An antibody Fv against a Flavobacterium DUF1573 protein

The starting design is an antibody Fv that sits mainly on loops of its target, a DUF1573 domain-containing protein from Flavobacterium. All structures and binding effects described here are computed predictions, and none comes from an experiment. Residues are numbered sequentially along each chain.

Target: MNFAQSGAKIEFLNKDNTIDFGTIFKEKDSGIRFFEFRNTGDLPLIISNVQSTCSCMVFSKPTEPILPGKTGKIEVKYNLTQGTIRKTITVESNAINYDNGKIPLKVKGEVIK

Starting design: VH: QVQLVQSGAEVKKPGSSVKVSCKASGGNINDYLISWVRQAPGQGLEWMGWIIALFGLTNYAQKFQGRVIITADESSNTAYMELNSLKSEDTAVYYCAKSRIRLVNDDTLYFDYYFDIWGQGTMVTVSS VL: DIVLTQTPLSLPVSLGDQASISCRSSQSLSSGIFKNNLHWYLQKPGQSPKLLIYKVSNRFSGVPDRFSGSGSGTDFTLKISRVEAEDLGVYFCSQISLGFVYTFGAGTKLELK

The predicted pose of the binder on its target:
């Protein structure tokens, strides 16, 4: 019986739940990337918050529930400064396939002048 | 102007099933989330489950999982709640209630999270 | 499931009194998409419940302005500034969780002394 497993589920399409900027030039890159995901559950998926511990990123997320089988995306705009990118993003959701609906995502890369 | 009209009272024996109907008038059932809520005599309100008729999408309270089936029929503009394996403690008034939904693009759905219109209630009595 | 605890369970009043009904949730309703998704219904004797207040403080269409709602987090209040005979009945608070599960408080019966 699958009754206890009803709920929203989230699967990110990005490899290893990671955005890799690679090596980028500060003056040539927008700093904008997307985490794409699919609701693989049987109830609507809610993205309730997207946050990080630094002020170096700005996020845009869906404001309405994502239907079962449908996709959504989270926009990340990284304030590029010279140096290493290595940050964790926490996505808060109603997904049942993560503890407390919280998904750790990663961004990495290197910014050169 | 939207109304939810429910089927009439029922008397059932323990172990049997009941199926209560909830017909929407003045609106399209595909625009609604329909919840079923029951009230035992002298008791409070107990949510049983809902259906989003447009997709046949259901969610049930854990207490009723495996005993309740909520369905909708677009052609008759009617939702149904079937409760199986009835016991005396299932004696209650059964209400349907609606929330408005709206599909935003193909992917996302707006939804009022409160019940704005309730049916008149259907008394189901389970007597030994 | 989120438990809503209403107090008092019975509230005897005289017409013209101010009445105050409390609803306390077992979990905070102050975060996520369901922030402040706390609603109030009135069930008059022999009738179906009817919506009074949605999202803590918004009066539904046709609800007199003597009804007001307030609160946040775990503590919510419905106030009636001057009780009229038509206000008698049982008041229920209600919420929806991120799993799309509804719960109700046990009800508060507003009745004449």
């Amino acid at each position: 019986m699958n009754f206890a497993q009803s709920g929203a589920k989230i699967e990110f399409l990005n490899k290893d739940n990671t955005i890799d900027f690679g090596t980028i030039f500060k003056e040539k890159d927008s700093g904008i990337r997307f985490f794409e995901f699919r609701n693989t559950g049987d109830l609507p998926l809610i993205i309730s918050n997207v946050q990080s511990t630094c002020s170096c990123m700005v996020f845009s997320k869906p404001t309405e529930p994502i239907l079962p089988g449908k996709t959504g995306k989270i926009e990340v705009k990284y304030n590029l400064t010279q140096g290493t990118i290595r940050k964790t993003i926490t996505v808060e959701s109603n997904a049942i396939n993560y503890d407390n609906g919280k998904i750790p995502l990663k961004v990495k890369g290197e910014v050169i002048k | 102007q939207v109304q939810l009209v429910q089927s009439g009272a029922e008397v059932k024996k323990p172990g049997s099933s009941v199926k209560v109907s909830c017909k929407a008038s003045g609106g399209n059932i595909n625009d609604y989330l329909i919840s079923w809520v029951r009230q035992a005599p002298g008791q409070g309100l107990e949510w049983m489950g809902w259906i989003i008729a447009l997709f046949g999408l259901t969610n049930y309270a854990q207490k009723f999982q495996g005993r309740v089936i909520i369905t909708a029929d677009e052609s008759s503009n009617t939702a149904y709640m079937e409760l199986n394996s009835l016991k005396s403690e299932d004696t209650a008034v059964y209400y349907c209630a609606k929330s408005r939904i709206r599909l935003v693009n193909d992917d996302t759905l707006y939804f009022d999270y409160y019940f704005d219109i309730w049916g008149q209630g259907t008394m189901v009595t389970v007597s030994s | 499931d989120i438990v809503l605890t209403q107090t008092p369970l019975s509230l005897p009043v005289s017409l013209g009194d101010q009445a105050s009904i409390s609803c306390r949730s077992s979990q905070s309703l102050s975060s996520g998409i369901f922030k402040n998704n706390l609603h109030w219904y009135l069930q008059k004797p022999g009738q179906s419940p009817k919506l009074l207040i949605y999202k803590v403080s918004n009066r539904f269409s046709g609800v007199p302005d003597r009804f007001s709602g307030s609160g946040s987090g775990t503590d919510f209040t419905l106030k009636i500034s001057r009780v009229e005979a038509e206000d008698l009945g049982v008041y229920f608070c209600s919420q929806i969780s991120l799993g799309f599960v509804y719960t109700f408080g046990a009800g508060t019966k507003l009745e004449l002394k």

Heavy W50 and N59 rest on target L43, heavy L57 on target P44 and P68, and heavy F55 on target L67. In CDR-H3, heavy D107 and L109 form backbone hydrogen bonds with target L67 and P65, while heavy T108 lies against target P65 and I66. Light I33, F34 and F100 gather around target I46, and light L98 makes a backbone hydrogen bond to target N94. Each step is compared with the working design, the best so far.

The first step combines heavy T58D with light L98F and is predicted to destabilize the complex greatly. Heavy T58 only grazes target L43, whereas light L98 lies against target N94, where a rigid ring may fit poorly. The variant has no reliable pose, so neither mutation can be singled out.

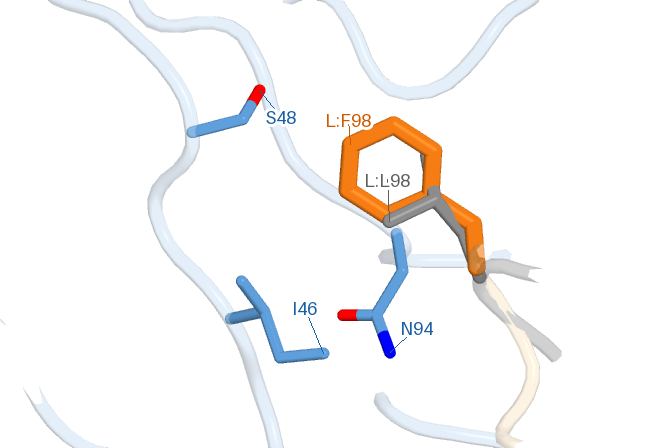
Light L98F is shown near target I46, S48 and N94, with the old side chain gray, the new one orange and target residues blue. Dashes in these pictures mark polar contacts in a single prediction; the discussion ignores those that don't recur across predictions.

With heavy W50Y, light I33L and light F34Y, the design is far less likely to bind, by the model, and finds no dependable placement. The original residues make nonpolar contacts with target L43, I46 and P65. Even these conservative replacements alter shape or add a hydroxyl, which a close hydrophobic fit may not tolerate.

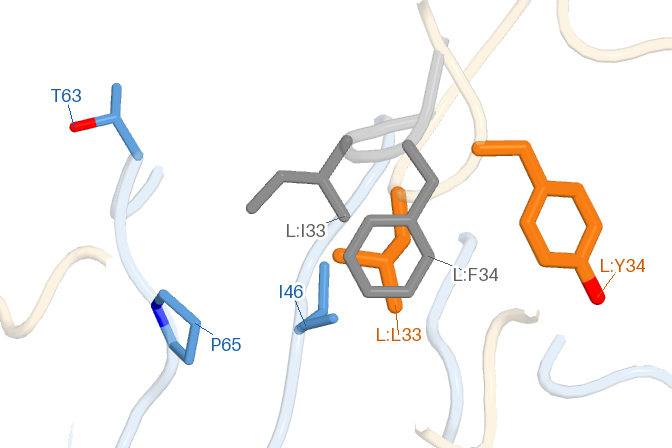
Light I33L and F34Y are laid onto the earlier design's pose beside target I46, T63 and P65.

Heavy D106G with heavy T108Y leaves predicted affinity about the same. Either residue at heavy 106 only brushes target L67 and K70. The tyrosine keeps target I66 and trades target P65 for P62 and E64, a wider reach with no net benefit in this pairing. The starting design stays in place.

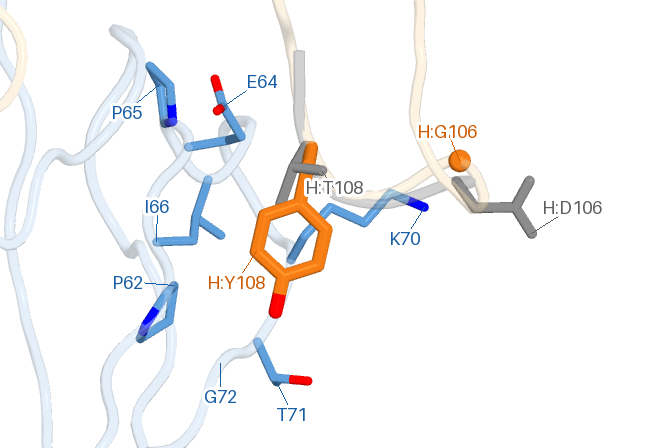
Heavy T108Y and D106G appear with target P62, E64, P65, I66, K70, T71 and G72.

Heavy F55M and light F100L together also perform on a par with the working design in silico, and are not kept. The methionine still meets target L67, and the leucine still covers target P44 and I46. Both sites appear to accept a nonpolar side chain without a ring.

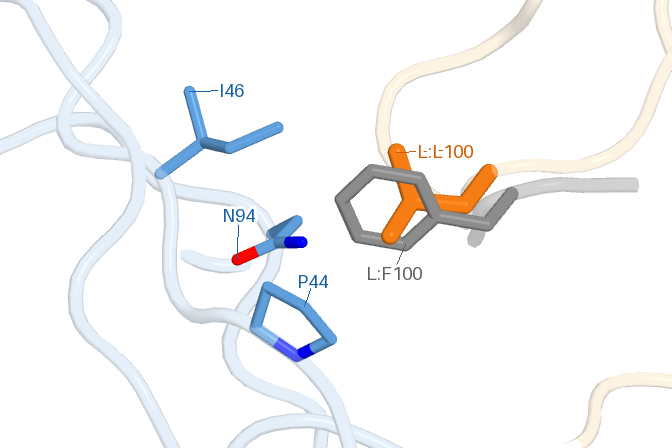
Light F100L is shown with target P44, I46 and N94.

Heavy D106G, light I96M and light L98I are jointly expected to reduce affinity sharply, and the pose becomes uncertain. The glycine was tolerated earlier, which points toward the light chain. Light I96 has no lasting target contact but may support its loop, while branching closer to the backbone at light 98 could disturb the hydrogen bond to target N94.

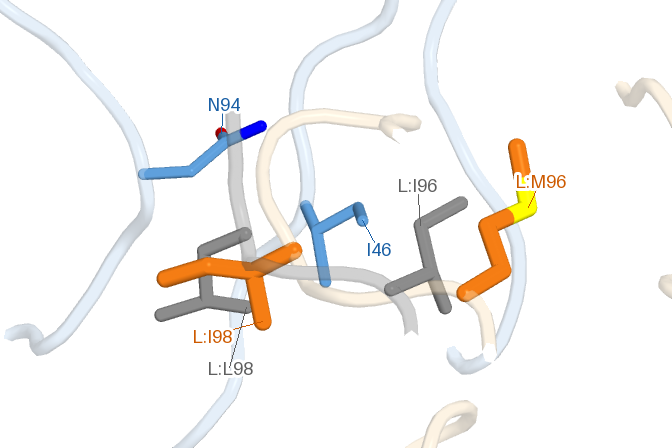
Light L98I and I96M are drawn near target I46 and N94.

The pair heavy L57R and light I33V underperforms by a wide margin in silico, with no trustworthy pose. Arginine brings charge to a position that covers target P44 and P68, and valine shortens the side chain lying on target I46 and P65. Either could weaken the nonpolar packing.

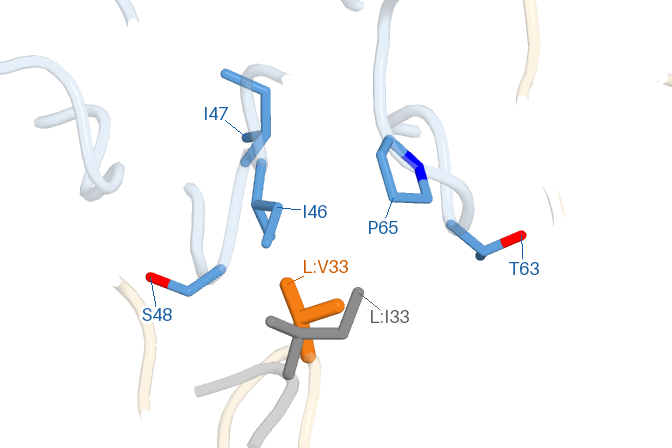
Light I33V appears with target I46, I47, S48, T63 and P65.

Next, light G32D and light F100W are predicted to stabilize the complex, and both enter the working design. Where glycine hardly reached target S48, aspartate contacts it and forms a salt bridge with target K61. Tryptophan keeps target P44 and I46, extends to target P65, and hydrogen-bonds to the backbone of target P44 with a ring NH that phenylalanine lacks. These gains seem to outweigh the loss of heavy D107's backbone bond and of heavy T108's contacts with target P65 and I66.

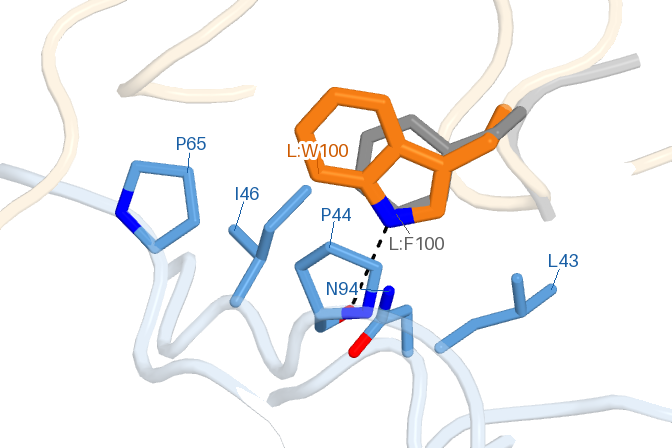
Light F100W is shown among target L43, P44, I46, P65 and N94.

Light W100F with light V101P makes the design much less likely to bind, by the model, and no pose is convincing. The reversion removes the hydrogen-bond donor facing target P44, yet phenylalanine supported a pose at the start. Proline may therefore matter too: light V101 has no steady target contact, but restricting its backbone could reshape CDR-L3.

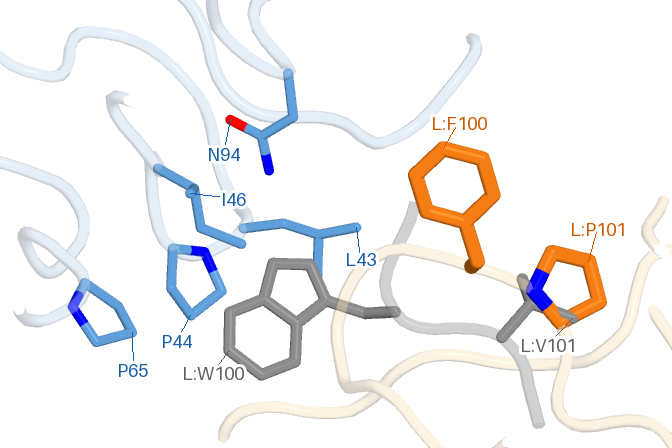
Light W100F and V101P are superimposed on the earlier design's pose near target L43, P44, I46, P65 and N94.

Heavy T58P and heavy L103Y are expected to reduce affinity greatly, leaving the placement unresolved. The old residues only skim target L43 and L67, so lost contacts explain little. Proline lacks a backbone NH and might distort the segment carrying heavy L57 and N59.

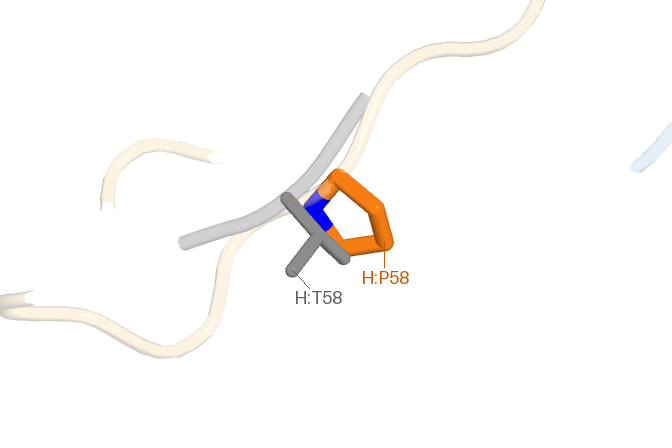
Heavy T58P is shown with no target residue close enough to be drawn.

A step with heavy N59M, T108K and F111V is predicted to destabilize the complex strongly. Methionine retains only a faint contact with target L43, lysine gives up threonine's contact with target E64, and valine loses phenylalanine's hold on target P65. Lysine forms no lasting salt bridge despite the nearby glutamate. Thinner packing at several sites is the likely cost.

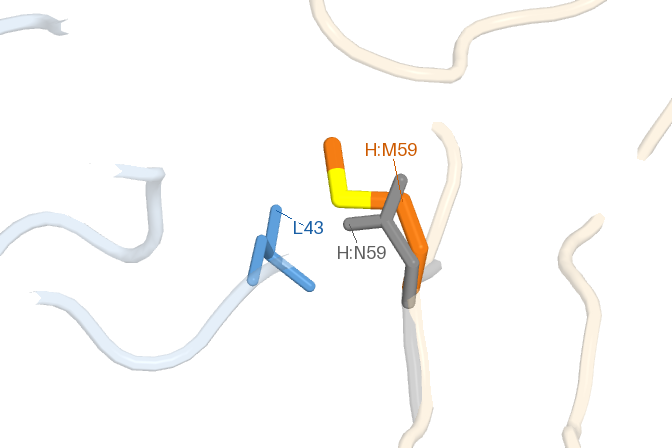
Heavy N59M is drawn beside target L43.

Heavy T58I with heavy T108Y outperforms the working design in silico and replaces it. Threonine at heavy 108 now touches only target E64, whereas tyrosine spreads over target P62, E64 and I66, its flat ring suiting the proline and isoleucine. Backbone bonds from heavy D107 and L109 to target L67 and P65 are also gained. The isoleucine at heavy 58 remains peripheral. Since T108Y brought no gain earlier, the benefit may depend on its partner or on the altered light chain.

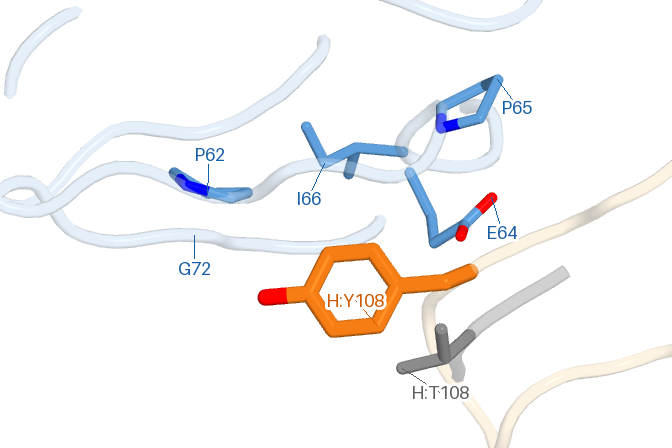
Heavy T108Y is shown against target P62, E64, P65, I66 and G72.

With heavy I58D, L103Y and D107E, the design is about as likely to bind, by the model, and the working design stands. Glutamate preserves the backbone bond to target L67 and the contact with target K70, tyrosine picks up target E64, and aspartate just grazes target L43. Tolerance here casts more suspicion on light L98F and heavy T58P in the earlier pairs, although the background differs.

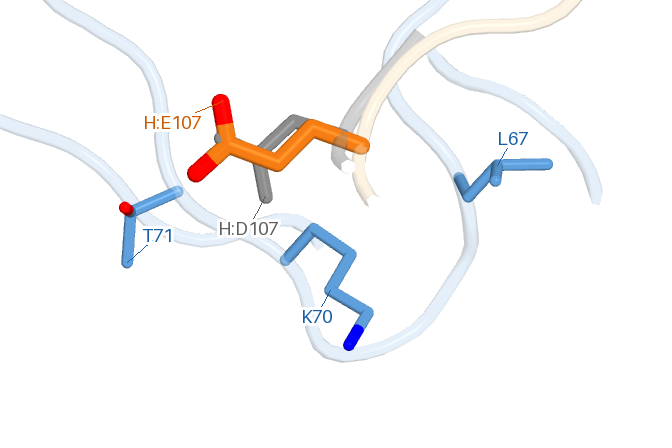
Heavy D107E appears with target L67, K70 and T71.

Heavy D107N and light S31Y are expected to enhance affinity and are carried forward. Asparagine keeps the contacts with target L67 and K70 and adds hydrogen bonds to target T71, including its backbone. An amide can donate hydrogen bonds where a carboxylate cannot, a plausible source of the gain. Neither residue at light 31 holds a steady contact at this stage, though light I33 now reaches target T63.

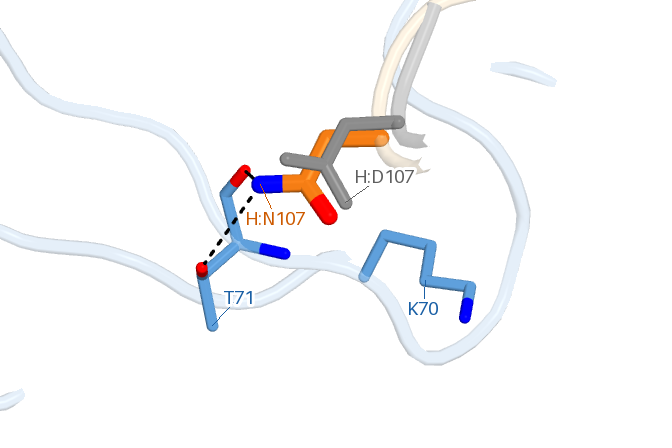
Heavy D107N is shown next to target K70 and T71.

The combination of heavy L33S, L54I and N59K is predicted to stabilize the complex and becomes the working design. Heavy 33 and 54 stay clear of the target, and lysine touches target L43 less than asparagine did. The contacts do not explain this result.

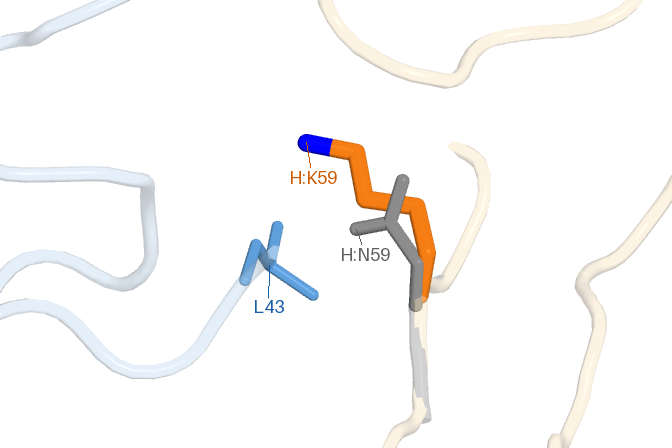
Heavy N59K is drawn near target L43.

Heavy N107Y with light L98N underperforms heavily in silico. Tyrosine keeps the backbone bond to target L67 but loses the one to target T71. At light 98, asparagine stays bonded to target N94 but gives up the contact that leucine now makes with target I46. Heavy L109 also leaves target P44. The main-chain bonds that survive seem insufficient without the side-chain fit.

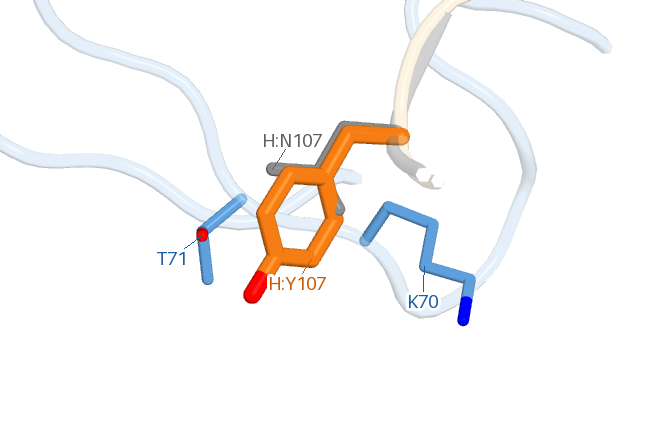
Heavy N107Y appears beside target K70 and T71.

Heavy L103M and Y108R make the design less likely to bind, by the model. Methionine settles on target L67 and arginine forms a salt bridge with target E64, but tyrosine's contact with target I66 disappears, as does heavy L109's with target P44. A surface ion pair competes with water and may not repay the lost packing.

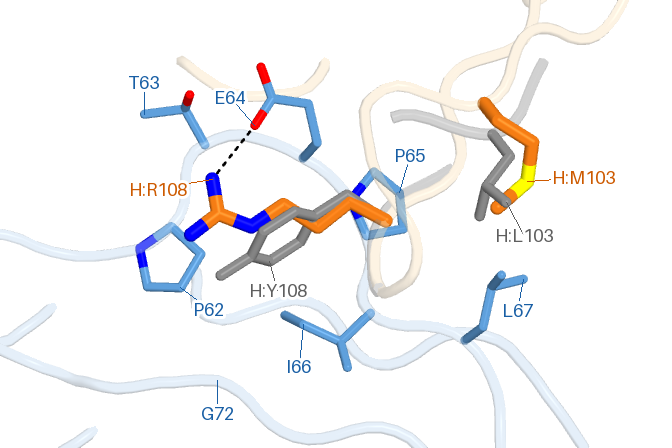
Heavy Y108R and L103M are shown with target P62, T63, E64, P65, I66, L67 and G72.

Heavy L109Y, light I33W and light L98W are expected to reduce affinity severely, and no credible pose emerges. Heavy L109 fits against target P44 and L67, and both light residues against target I46. Large rings probably crowd these already occupied sites.

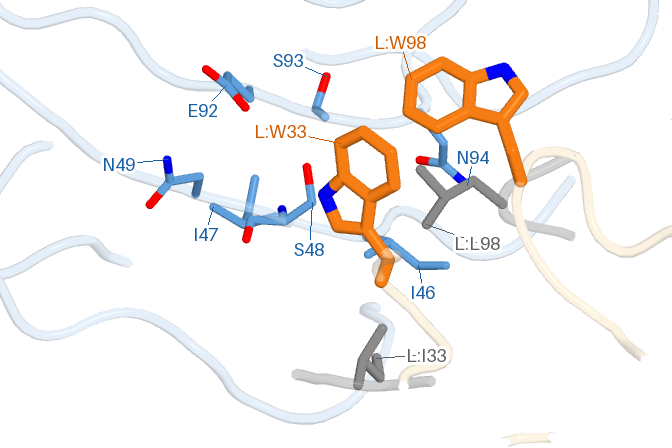
Light I33W and L98W are laid onto the earlier design's pose near target I46, I47, S48, N49, E92, S93 and N94.

The best design overall carries heavy L33S, L54I, T58I, N59K, D107N and T108Y with light S31Y, G32D and F100W. It far outperforms the starting design in silico, and its interface, in which light Y31 now touches target S48, is predicted with confidence.

Final design: VH: QVQLVQSGAEVKKPGSSVKVSCKASGGNINDYSISWVRQAPGQGLEWMGWIIAIFGLIKYAQKFQGRVIITADESSNTAYMELNSLKSEDTAVYYCAKSRIRLVNDNYLYFDYYFDIWGQGTMVTVSS VL: DIVLTQTPLSLPVSLGDQASISCRSSQSLSYDIFKNNLHWYLQKPGQSPKLLIYKVSNRFSGVPDRFSGSGSGTDFTLKISRVEAEDLGVYFCSQISLGWVYTFGAGTKLELK

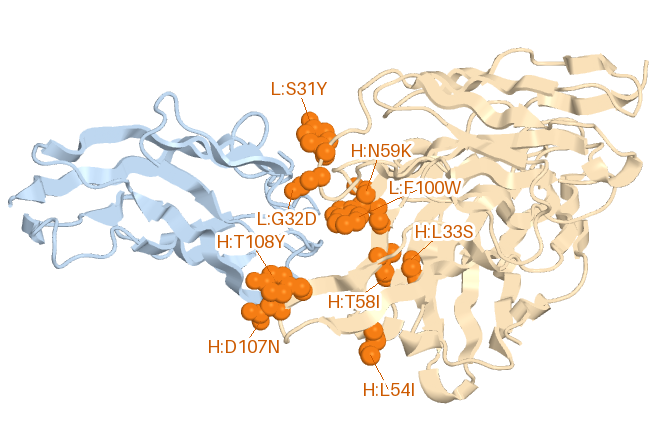
The whole final complex is shown with the target pale blue, the binder pale orange and side chains that differ from the start as orange spheres.

For this target, the predictions favor close nonpolar packing on its L43, P44, I46, P65, L67 and P68. Light I33, F34 and L98 with heavy L57 and L109 supply much of it, and heavy 55 accepts phenylalanine or methionine. Tryptophan suits light 100, where it also bonds to the backbone of target P44, and tyrosine suits heavy 108, across target P62, E64 and I66. The favored polar partners are aspartate at light 32 for target K61 and asparagine at heavy 107 for target T71, alongside backbone bonds to target P65, L67 and N94.

The predictions disfavor replacing light I33 or L98, adding bulk at heavy 109, placing positive charge at heavy 57 or 108, and introducing proline at heavy 58 or light 101. Because every mutation came with others, these preferences remain inferences from combinations.